How does a small helical protein hold on to a surface that is oily in some places and charged in others? That is the problem posed by this site on MazF, an mRNA interferase from an unclassified Paenibacillus. Isoleucines and methionines lie among acidic and basic side chains, and a partner must cover the former without stranding the latter away from water.

The target sequence: MGMPAVNERGATSNHSDEFKKGRILNESEKKRMMVSRGEIYWIKDTHKEVGSVQKVDGLRPALIISNNKGNYYSTTVVVVMLSGQVEKAMRKKLDCQIIIDTIVGMQVVMCEQIRTVDKVQLNDHITKLSKEQMRAVEEVLKLQLNL

The starting binder, a 94-residue minibinder: MEEERRRLSEELERIQEAYERGASAEELARMLEEFADAFIEFLEKTGSLPTFFGAKAHKETARRKLERGDISLAEYVRSMLRYLRVYYEWDEGN

A model of the two together, with the target as the first chain:
Amino acid sequence: MGMPAVNERGATSNHSDEFKKGRILNESEKKRMMVSRGEIYWIKDTHKEVGSVQKVDGLRPALIISNNKGNYYSTTVVVVMLSGQVEKAMRKKLDCQIIIDTIVGMQVVMCEQIRTVDKVQLNDHITKLSKEQMRAVEEVLKLQLNL
Amino acid sequence: MEEERRRLSEELERIQEAYERGASAEELARMLEEFADAFIEFLEKTGSLPTFFGAKAHKETARRKLERGDISLAEYVRSMLRYLRVYYEWDEGN
């Protein structure tokens, strides 16, 4: 029962100590290996810039939507934010949001919250959407972006 | 449209009642699949597109898992009943 919850706040310093020893270089090179479109990751608060560690509130789930060639070569990826607050989404009824089933429960894909994030902000891998689920997200992204 | 929504609501409640009575997983799966097909068609016709895409993806994903043996028929029934009810309530709130 002592497993940390998936929404555990803040990154632990133990995991990142080796990266904090003054290496500013391309840390994302070590993370580019397995980031794929359709995967969901925990991401860190973007307030954590180089040399700054402030009130980091925690990890948030995000879905990788950028293409895999870009995912391999770039230091950044494009994501769409997720939320477990399904009842809130049902009350708001935004046409840019879709509810999907994941191994960590229902998640709202908030297609209006598209972000570019640095690969170093990616934390644990959660899961990968089925082709059918990803297609559904893609259709709602088209609606959001008028494509 | 109002009549079709009423029919969908009644069928969903009939399925819920059958589930609570302990109807077999085979019977419930049949009822849920028939409901899902009708509901997805309704969503497409009415232009409820995010809900349509979500419900369709859930049905397709759950059926594939069942066919592969990744979930039992009982698990399939629970997943379908839970998620179709969520999608129905989401759409109805319009």
């Amino acid at each position: 029962m002592g497993m940390p919850a998936v929404n555990e706040r803040g990154a632990t310093s133990n995991h990142s100590d080796e990266f904090k020893k003054g290496r500013i270089l391309n840390e994302s090179e070590k993370k580019r290996m397995m980031v794929s479109r359709g995967e969901i990751y925990w991401i860190k608060d973007t307030h954590k810039e180089v040399g700054s560690v402030q009130k980091v509130d925690g990890l948030r789930p995000a879905l990788i939507i950028s293409n895999n060639k870009g995912n391999y070569y770039s230091t950044t990826v494009v994501v769409v934010m997720l939320s477990g607050q399904v009842e809130k989404a049902m009350r708001k009824k935004l046409d840019c949001q879709i509810i999907i089933d994941t191994i960590v429960g229902m998640q709202v894909v908030m297609c209006e919250q598209i972000r570019t994030v640095d690969k170093v902000q990616l934390n644990d891998h959660i899961t990968k959407l089925s082709k059918e689920q990803m297609r559904a997200v893609e259709e709602v992204l088209k609606l959001q972006l008028n494509l | 449209m109002e009549e079709e929504r009423r029919r969908l609501s009644e069928e969903l409640e009939r399925i819920q009642e059958a589930y609570e009575r302990g109807a077999s997983a085979e019977e419930l799966a049949r009822m849920l699949e028939e409901f899902a097909d009708a509901f997805i068609e309704f969503l497409e016709k009415t232009g409820s597109l995010p809900t349509f895409f979500g419900a369709k993806a859930h049905k397709e994903t759950a059926r594939r898992k069942l066919e592969r043996g990744d979930i039992s028929l009982a698990e399939y029934v629970r997943s379908m009943l839970r998620y179709l009810r969520v999608y129905y309530e989401w759409d109805e709130g319009n």

Every structure and every effect on binding here comes from a model's predictions, with nothing measured. The binder meets the target with its third and fourth helices. Each step makes one or two substitutions in the working design, the best so far, and is judged against it.

We begin in the binder's third helix, with Leu49 to Val and Ala57 to Leu. The result is a far poorer predicted binder. Leu49 originally rests against target Leu143, while Ala57 just grazes target Glu132, Gln133 and Ala136. Afterward, the model cannot place the binder reliably. Lost reach at 49 or crowding at 57 could be responsible, and we keep the starting design.

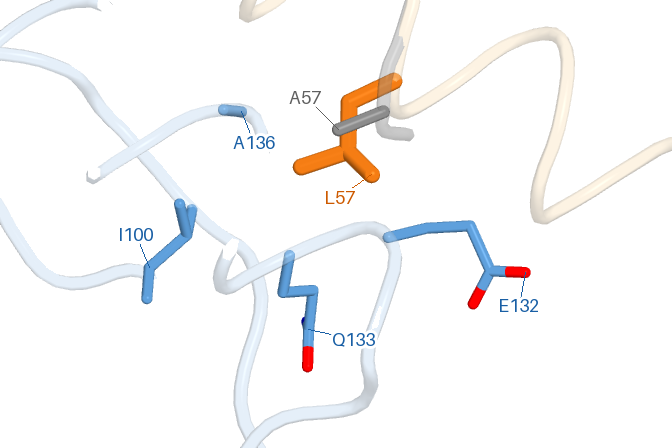
Ala57 to Leu near target Glu132, Gln133 and Ala136, with the old side chain gray, the new one orange and target residues blue. Here and below, any dashes link polar atoms that lie close in one sampled model; the text goes by what most predictions agree on, which may be fewer bonds.

Next comes Asp91 to Glu, in the fourth helix, and predicted binding is essentially unchanged. A glancing contact with target Lys93 becomes a backbone hydrogen bond, and binder Arg82 gains a salt bridge to target Asp101. Meanwhile, binder Tyr83 trades its hydrogen bond to Asp101 for one to the backbone of target Ile99. The rearrangement brings no net benefit, so Asp91 stays.

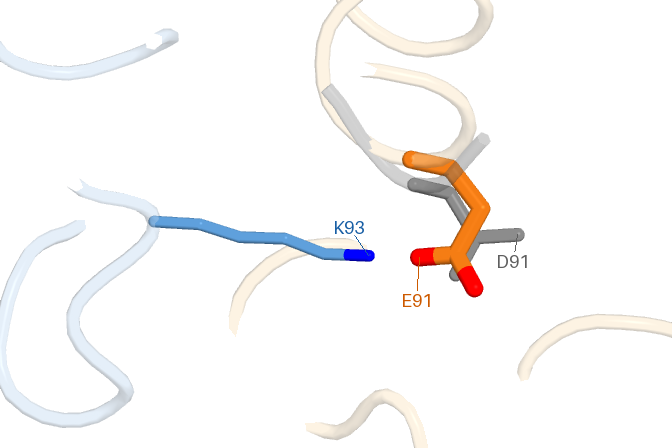
Asp91 to Glu, beside target Lys93.

Phe42 to Tyr, in the second helix, is computed to be favorable. Neither ring makes steady contact with the target, so the contacts do not explain the gain. The added hydroxyl might influence how the binder's own helices sit together. Tyr42 enters the working design.

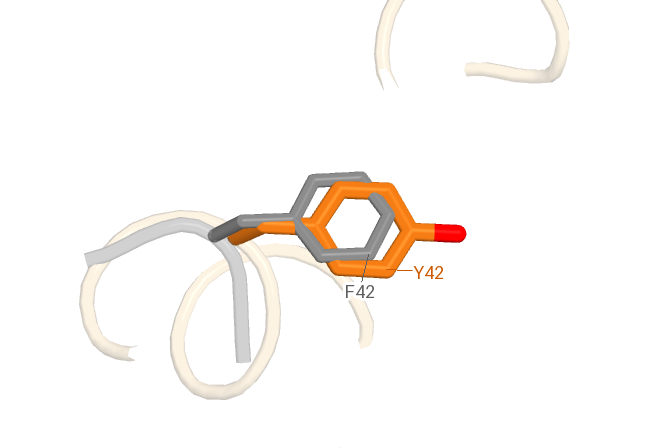
Phe42 to Tyr, with no target residue near enough to draw.

With Pro50 to Val, in the third helix, predicted binding is weaker. Proline lies against target Asp95 and Leu143, whereas valine keeps Asp95 but exchanges Leu143 for Ile98. Proline's compact ring, or its constraint on the backbone, may suit this spot better. We retain it.

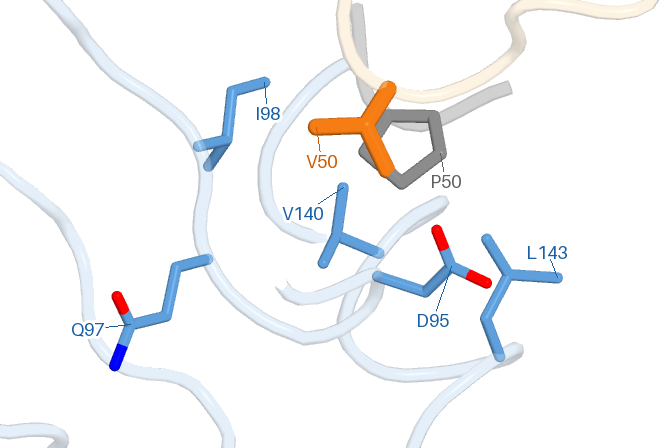
Pro50 to Val, among target Asp95, Ile98 and Leu143.

One turn along, Phe53 to Tyr leaves the design about as likely to bind, by the model. Both rings lie on target Ala136 and Glu139. The hydroxyl seems to be tolerated without contributing anything, and phenylalanine remains.

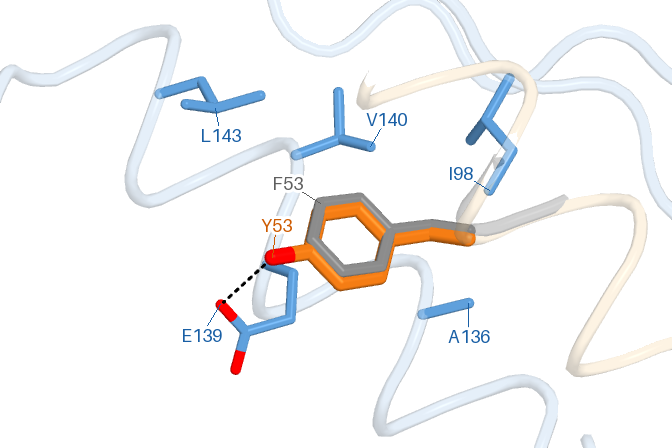
Phe53 to Tyr, next to target Ala136 and Glu139.

In the fourth helix, Tyr83 to His is inferior by the score. Like tyrosine, histidine hydrogen-bonds to target Asp101 and touches both it and Met106. Elsewhere, though, binder His58 loses contact with Asp101, and binder Arg82 with Met106. Perhaps the smaller, more polar ring is a poorer companion for the target's methionine. Preserving the hydrogen bond is not enough, and the substitution is dropped.

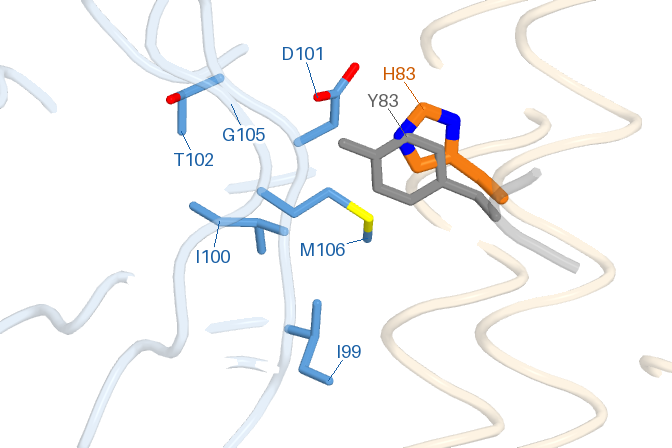
Tyr83 to His, facing target Asp101 and Met106.

Ala57 to Asp makes the design much less likely to bind, by the model. In the working design, the alanine's methyl group sits against target Gln133; with aspartate, no dependable arrangement of the complex emerges. The larger side chain probably lacks room, and its negative charge near target Glu132 may add to the cost. Alanine stays.

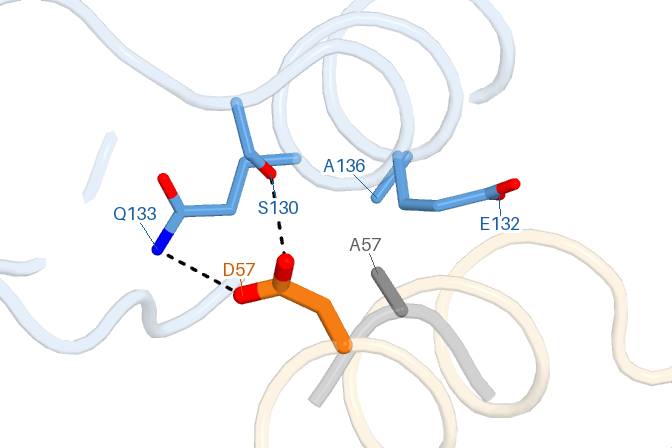
Ala57 to Asp, near target Glu132, Gln133 and Ala136.

At the same position, Ala57 to Ile is computed to be strongly unfavorable. Again the alanine's contact with target Gln133 gives way to a complex the model cannot settle on. Isoleucine is uncharged, so bulk is the likely common cause: the binder's helix seems to pass too close to the target's for either replacement. We discard this one too.

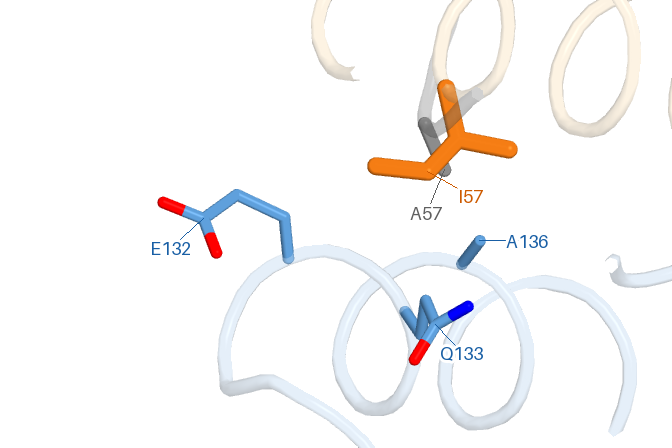
Ala57 to Ile, near target Glu132, Gln133 and Ala136.

Gly54 to Trp, also in the third helix, gives much weaker predicted binding. Glycine only brushes target Ile98 and Ile99, while tryptophan presses on Gln97 and Ile98. Some contacts appear elsewhere, but binder Leu49 loses target Leu143, and binder Trp90 loses Gln97. The big ring apparently wedges into a close fit and displaces its neighbors, so we keep glycine.

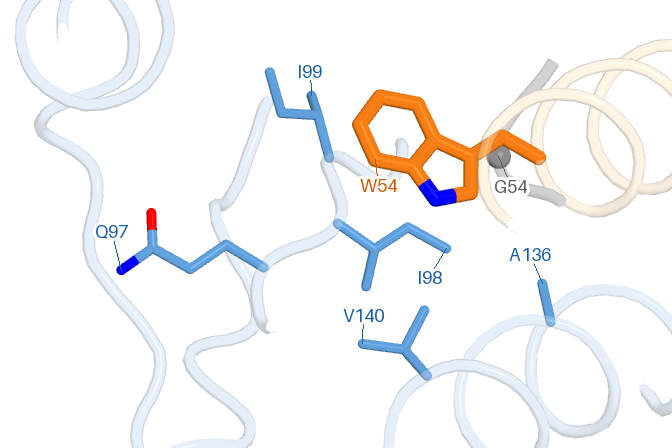
Gly54 to Trp, beside target Gln97, Ile98 and Ile99.

Now we pair Ala57 to Gly with Tyr83 to Met, and obtain a better predicted binder. Glycine gives up the contact with target Gln133 and scarcely reaches Glu132. Methionine still lies on target Asp101 and Met106, without tyrosine's hydrogen bond. Binder Thr61 now meets Gln133, and binder Arg82 leaves Met106 and forms a salt bridge with Asp101, although binder His58 loses its contact there.

Glycine may relieve crowding, and a flexible, nonpolar methionine may suit the target's Met106, but we cannot divide the credit. Both substitutions join the working design.

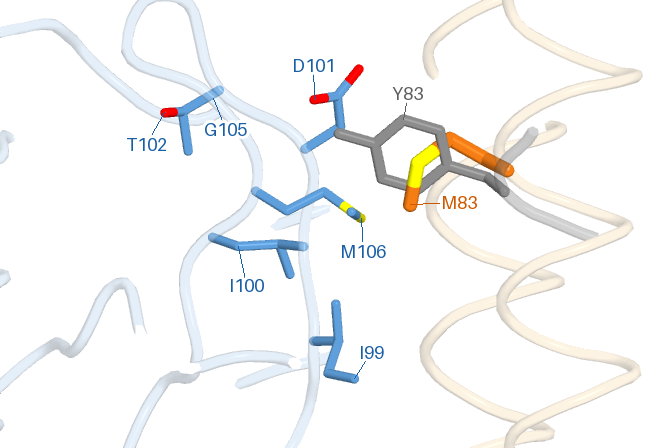
Tyr83 to Met, facing target Asp101 and Met106.

Gly93 to Ser, in the binder's terminal loop, is computed to be roughly neutral. Glycine has a faint contact with target Lys93, and serine has no lasting contact at all. Binder Val86 picks up target Ile99, to no evident advantage. This position seems peripheral, and we leave it as glycine.

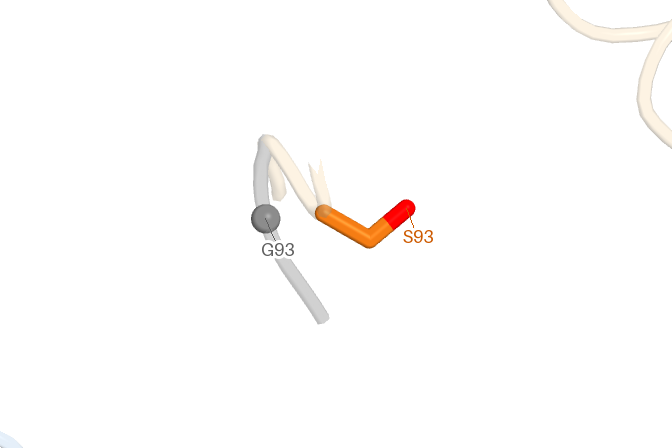
Gly93 to Ser, with the old binder laid onto the new pose and no target residue close enough to show.

Arg82 to Glu together with Val86 to Ile, both in the fourth helix, is far inferior by the score. The arginine's salt bridge to target Asp101 disappears, and glutamate merely skims target Met106. Isoleucine adds target Met90 to valine's contact with Met106. Reversing the charge beside an aspartate is a plausible cause, though the isoleucine could contribute. Neither is kept.

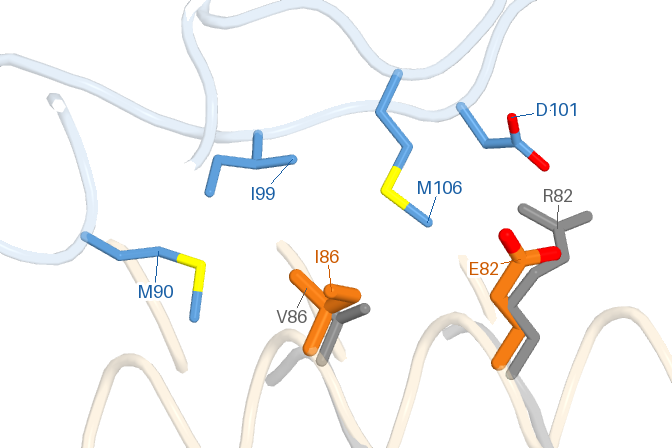
Arg82 to Glu and Val86 to Ile, with target Met90, Ile99, Asp101 and Met106.

Back in the third helix, Phe53 to Ile yields a much poorer predicted binder. Isoleucine keeps target Ala136 and Glu139 and even adds Val140. Further along, binder Arg64 settles against target Glu132, while binder Thr61 packs less closely with Ser130. Since tyrosine is tolerated here, the surface probably prefers a flat aromatic ring to a branched chain. Phe53 stays.

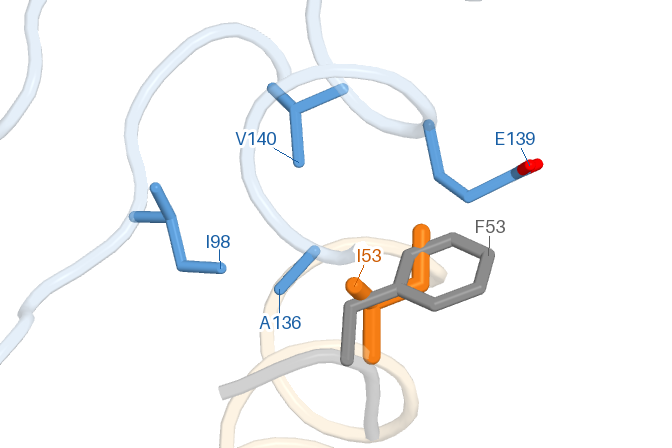
Phe53 to Ile, against target Ala136, Glu139 and Val140.

When the substitution is Arg82 to Tyr, predicted binding falls steeply. The ring lies on target Met106, but the salt bridge to Asp101 is gone. With no second substitution to blame, this supports the inference that this design needs a positive charge here. We hold on to arginine.

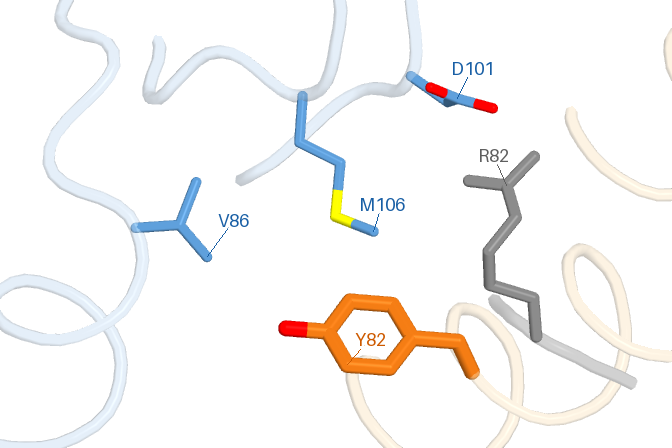
Arg82 to Tyr, near target Asp101 and Met106.

Gly57 to Thr, combined with Glu89 to Ile in the fourth helix, is computed to be highly unfavorable. Threonine presses against target Glu132, Gln133 and Ala136, and isoleucine firms up a slight contact with target Met90. However, binder Glu60 comes away from Glu132, and binder Thr61 loses its hydrogen bond to target Ser130. This fits the picture of bulk at 57 prying the helices apart, although Ile89 is not tested alone. The pair is set aside.

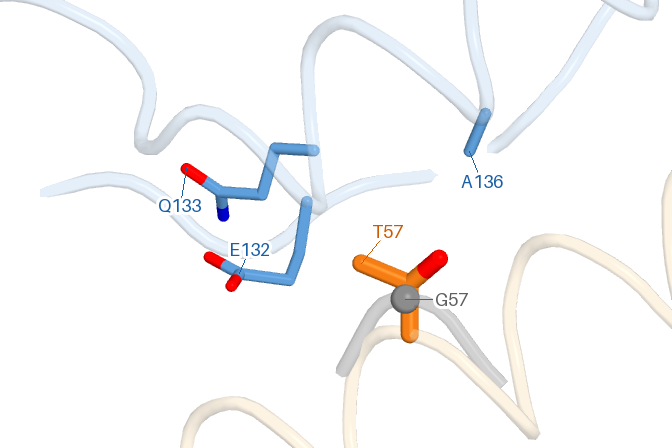
Gly57 to Thr, against target Glu132, Gln133 and Ala136.

With Glu60 to Lys in the third helix and Val86 to Phe in the fourth, the design is far less likely to bind, by the model. Lysine still touches target Glu132 but forfeits glutamate's salt bridge to target Arg135. Phenylalanine reaches beyond Met106 to the target's own Val86, Met90 and Ile99, while binder Tyr87 loses its packing on Ile99. Either the charge reversal or the crowding could be at fault, and the working design is unchanged.

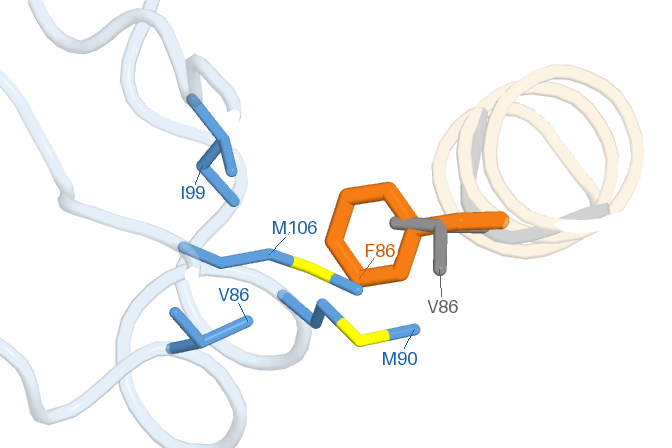
Binder Val86 to Phe, among target Val86, Met90, Ile99 and Met106.

Thr61 to Ser in the third helix, along with Tyr87 to Asn in the fourth, gives weaker predicted binding. Serine preserves the hydrogen bond to target Ser130 and the contact with Gln133. Tyrosine both covers target Ile99 and hydrogen-bonds to its backbone, whereas the shorter asparagine makes no steady contact. Binder Met83 gains Ile99 and Ile100, but binder Trp90 loses target Ile98. We do not adopt the pair.

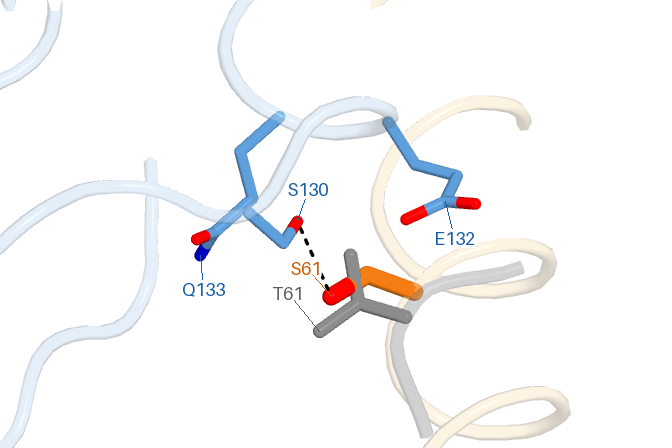
Thr61 to Ser, near target Ser130, Glu132 and Gln133.

Thr61 to Ser on its own is superior by the score. Serine keeps the hydrogen bond to target Ser130 while shedding threonine's packing against Ser130 and Gln133. The hydroxyl seems to be the useful part, and removing the methyl group may ease a tight fit. This also points to Tyr87 to Asn as the source of the previous step's loss. Ser61 is carried forward.

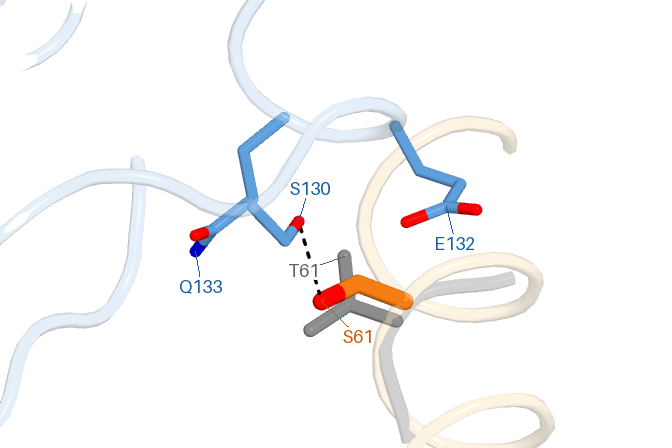
Thr61 to Ser as a single substitution, near target Ser130, Glu132 and Gln133.

That brings us to the best design overall, which carries Phe42 to Tyr, Ala57 to Gly, Thr61 to Ser and Tyr83 to Met. It is a far better predicted binder than the starting design, and the model is confident of its interface.

The final sequence: MEEERRRLSEELERIQEAYERGASAEELARMLEEFADAFIEYLEKTGSLPTFFGAKGHKESARRKLERGDISLAEYVRSMLRMLRVYYEWDEGN

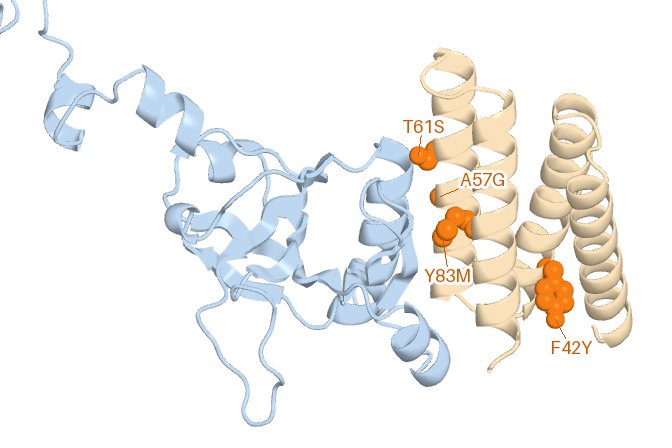
The whole final complex, with the target pale blue, the binder pale orange and side chains that differ from the start as orange spheres.

So what does this target want? Along the binder's third helix, the predictions favor a close fit: leucine at 49 on target Leu143, proline at 50 on target Asp95, and an aromatic ring at 53 over target Ala136 and Glu139. They favor minimal side chains at 54 and 57, and a small hydroxyl-bearing residue at 61 for target Ser130. Glutamate remains at 60, beside target Glu132, though it is never varied alone.

Along the fourth helix, they favor arginine at 82 for target Asp101, and tyrosine at 87 for the side chain and backbone of target Ile99. Methionine at 83 and valine at 86 cover target Met106, with support only from paired substitutions. Trp90, never varied, spans target Met90, Gln97, Ile98 and Ile99. Away from the interface, tyrosine is preferred at binder position 42.

The predictions argue against bulk at 54 or 57, against losing the ring at 53 or 87, and against giving up the positive charge at 82. At this site, a side chain that touches more of the target often makes a poorer predicted binder, apparently because it disturbs the fit around it.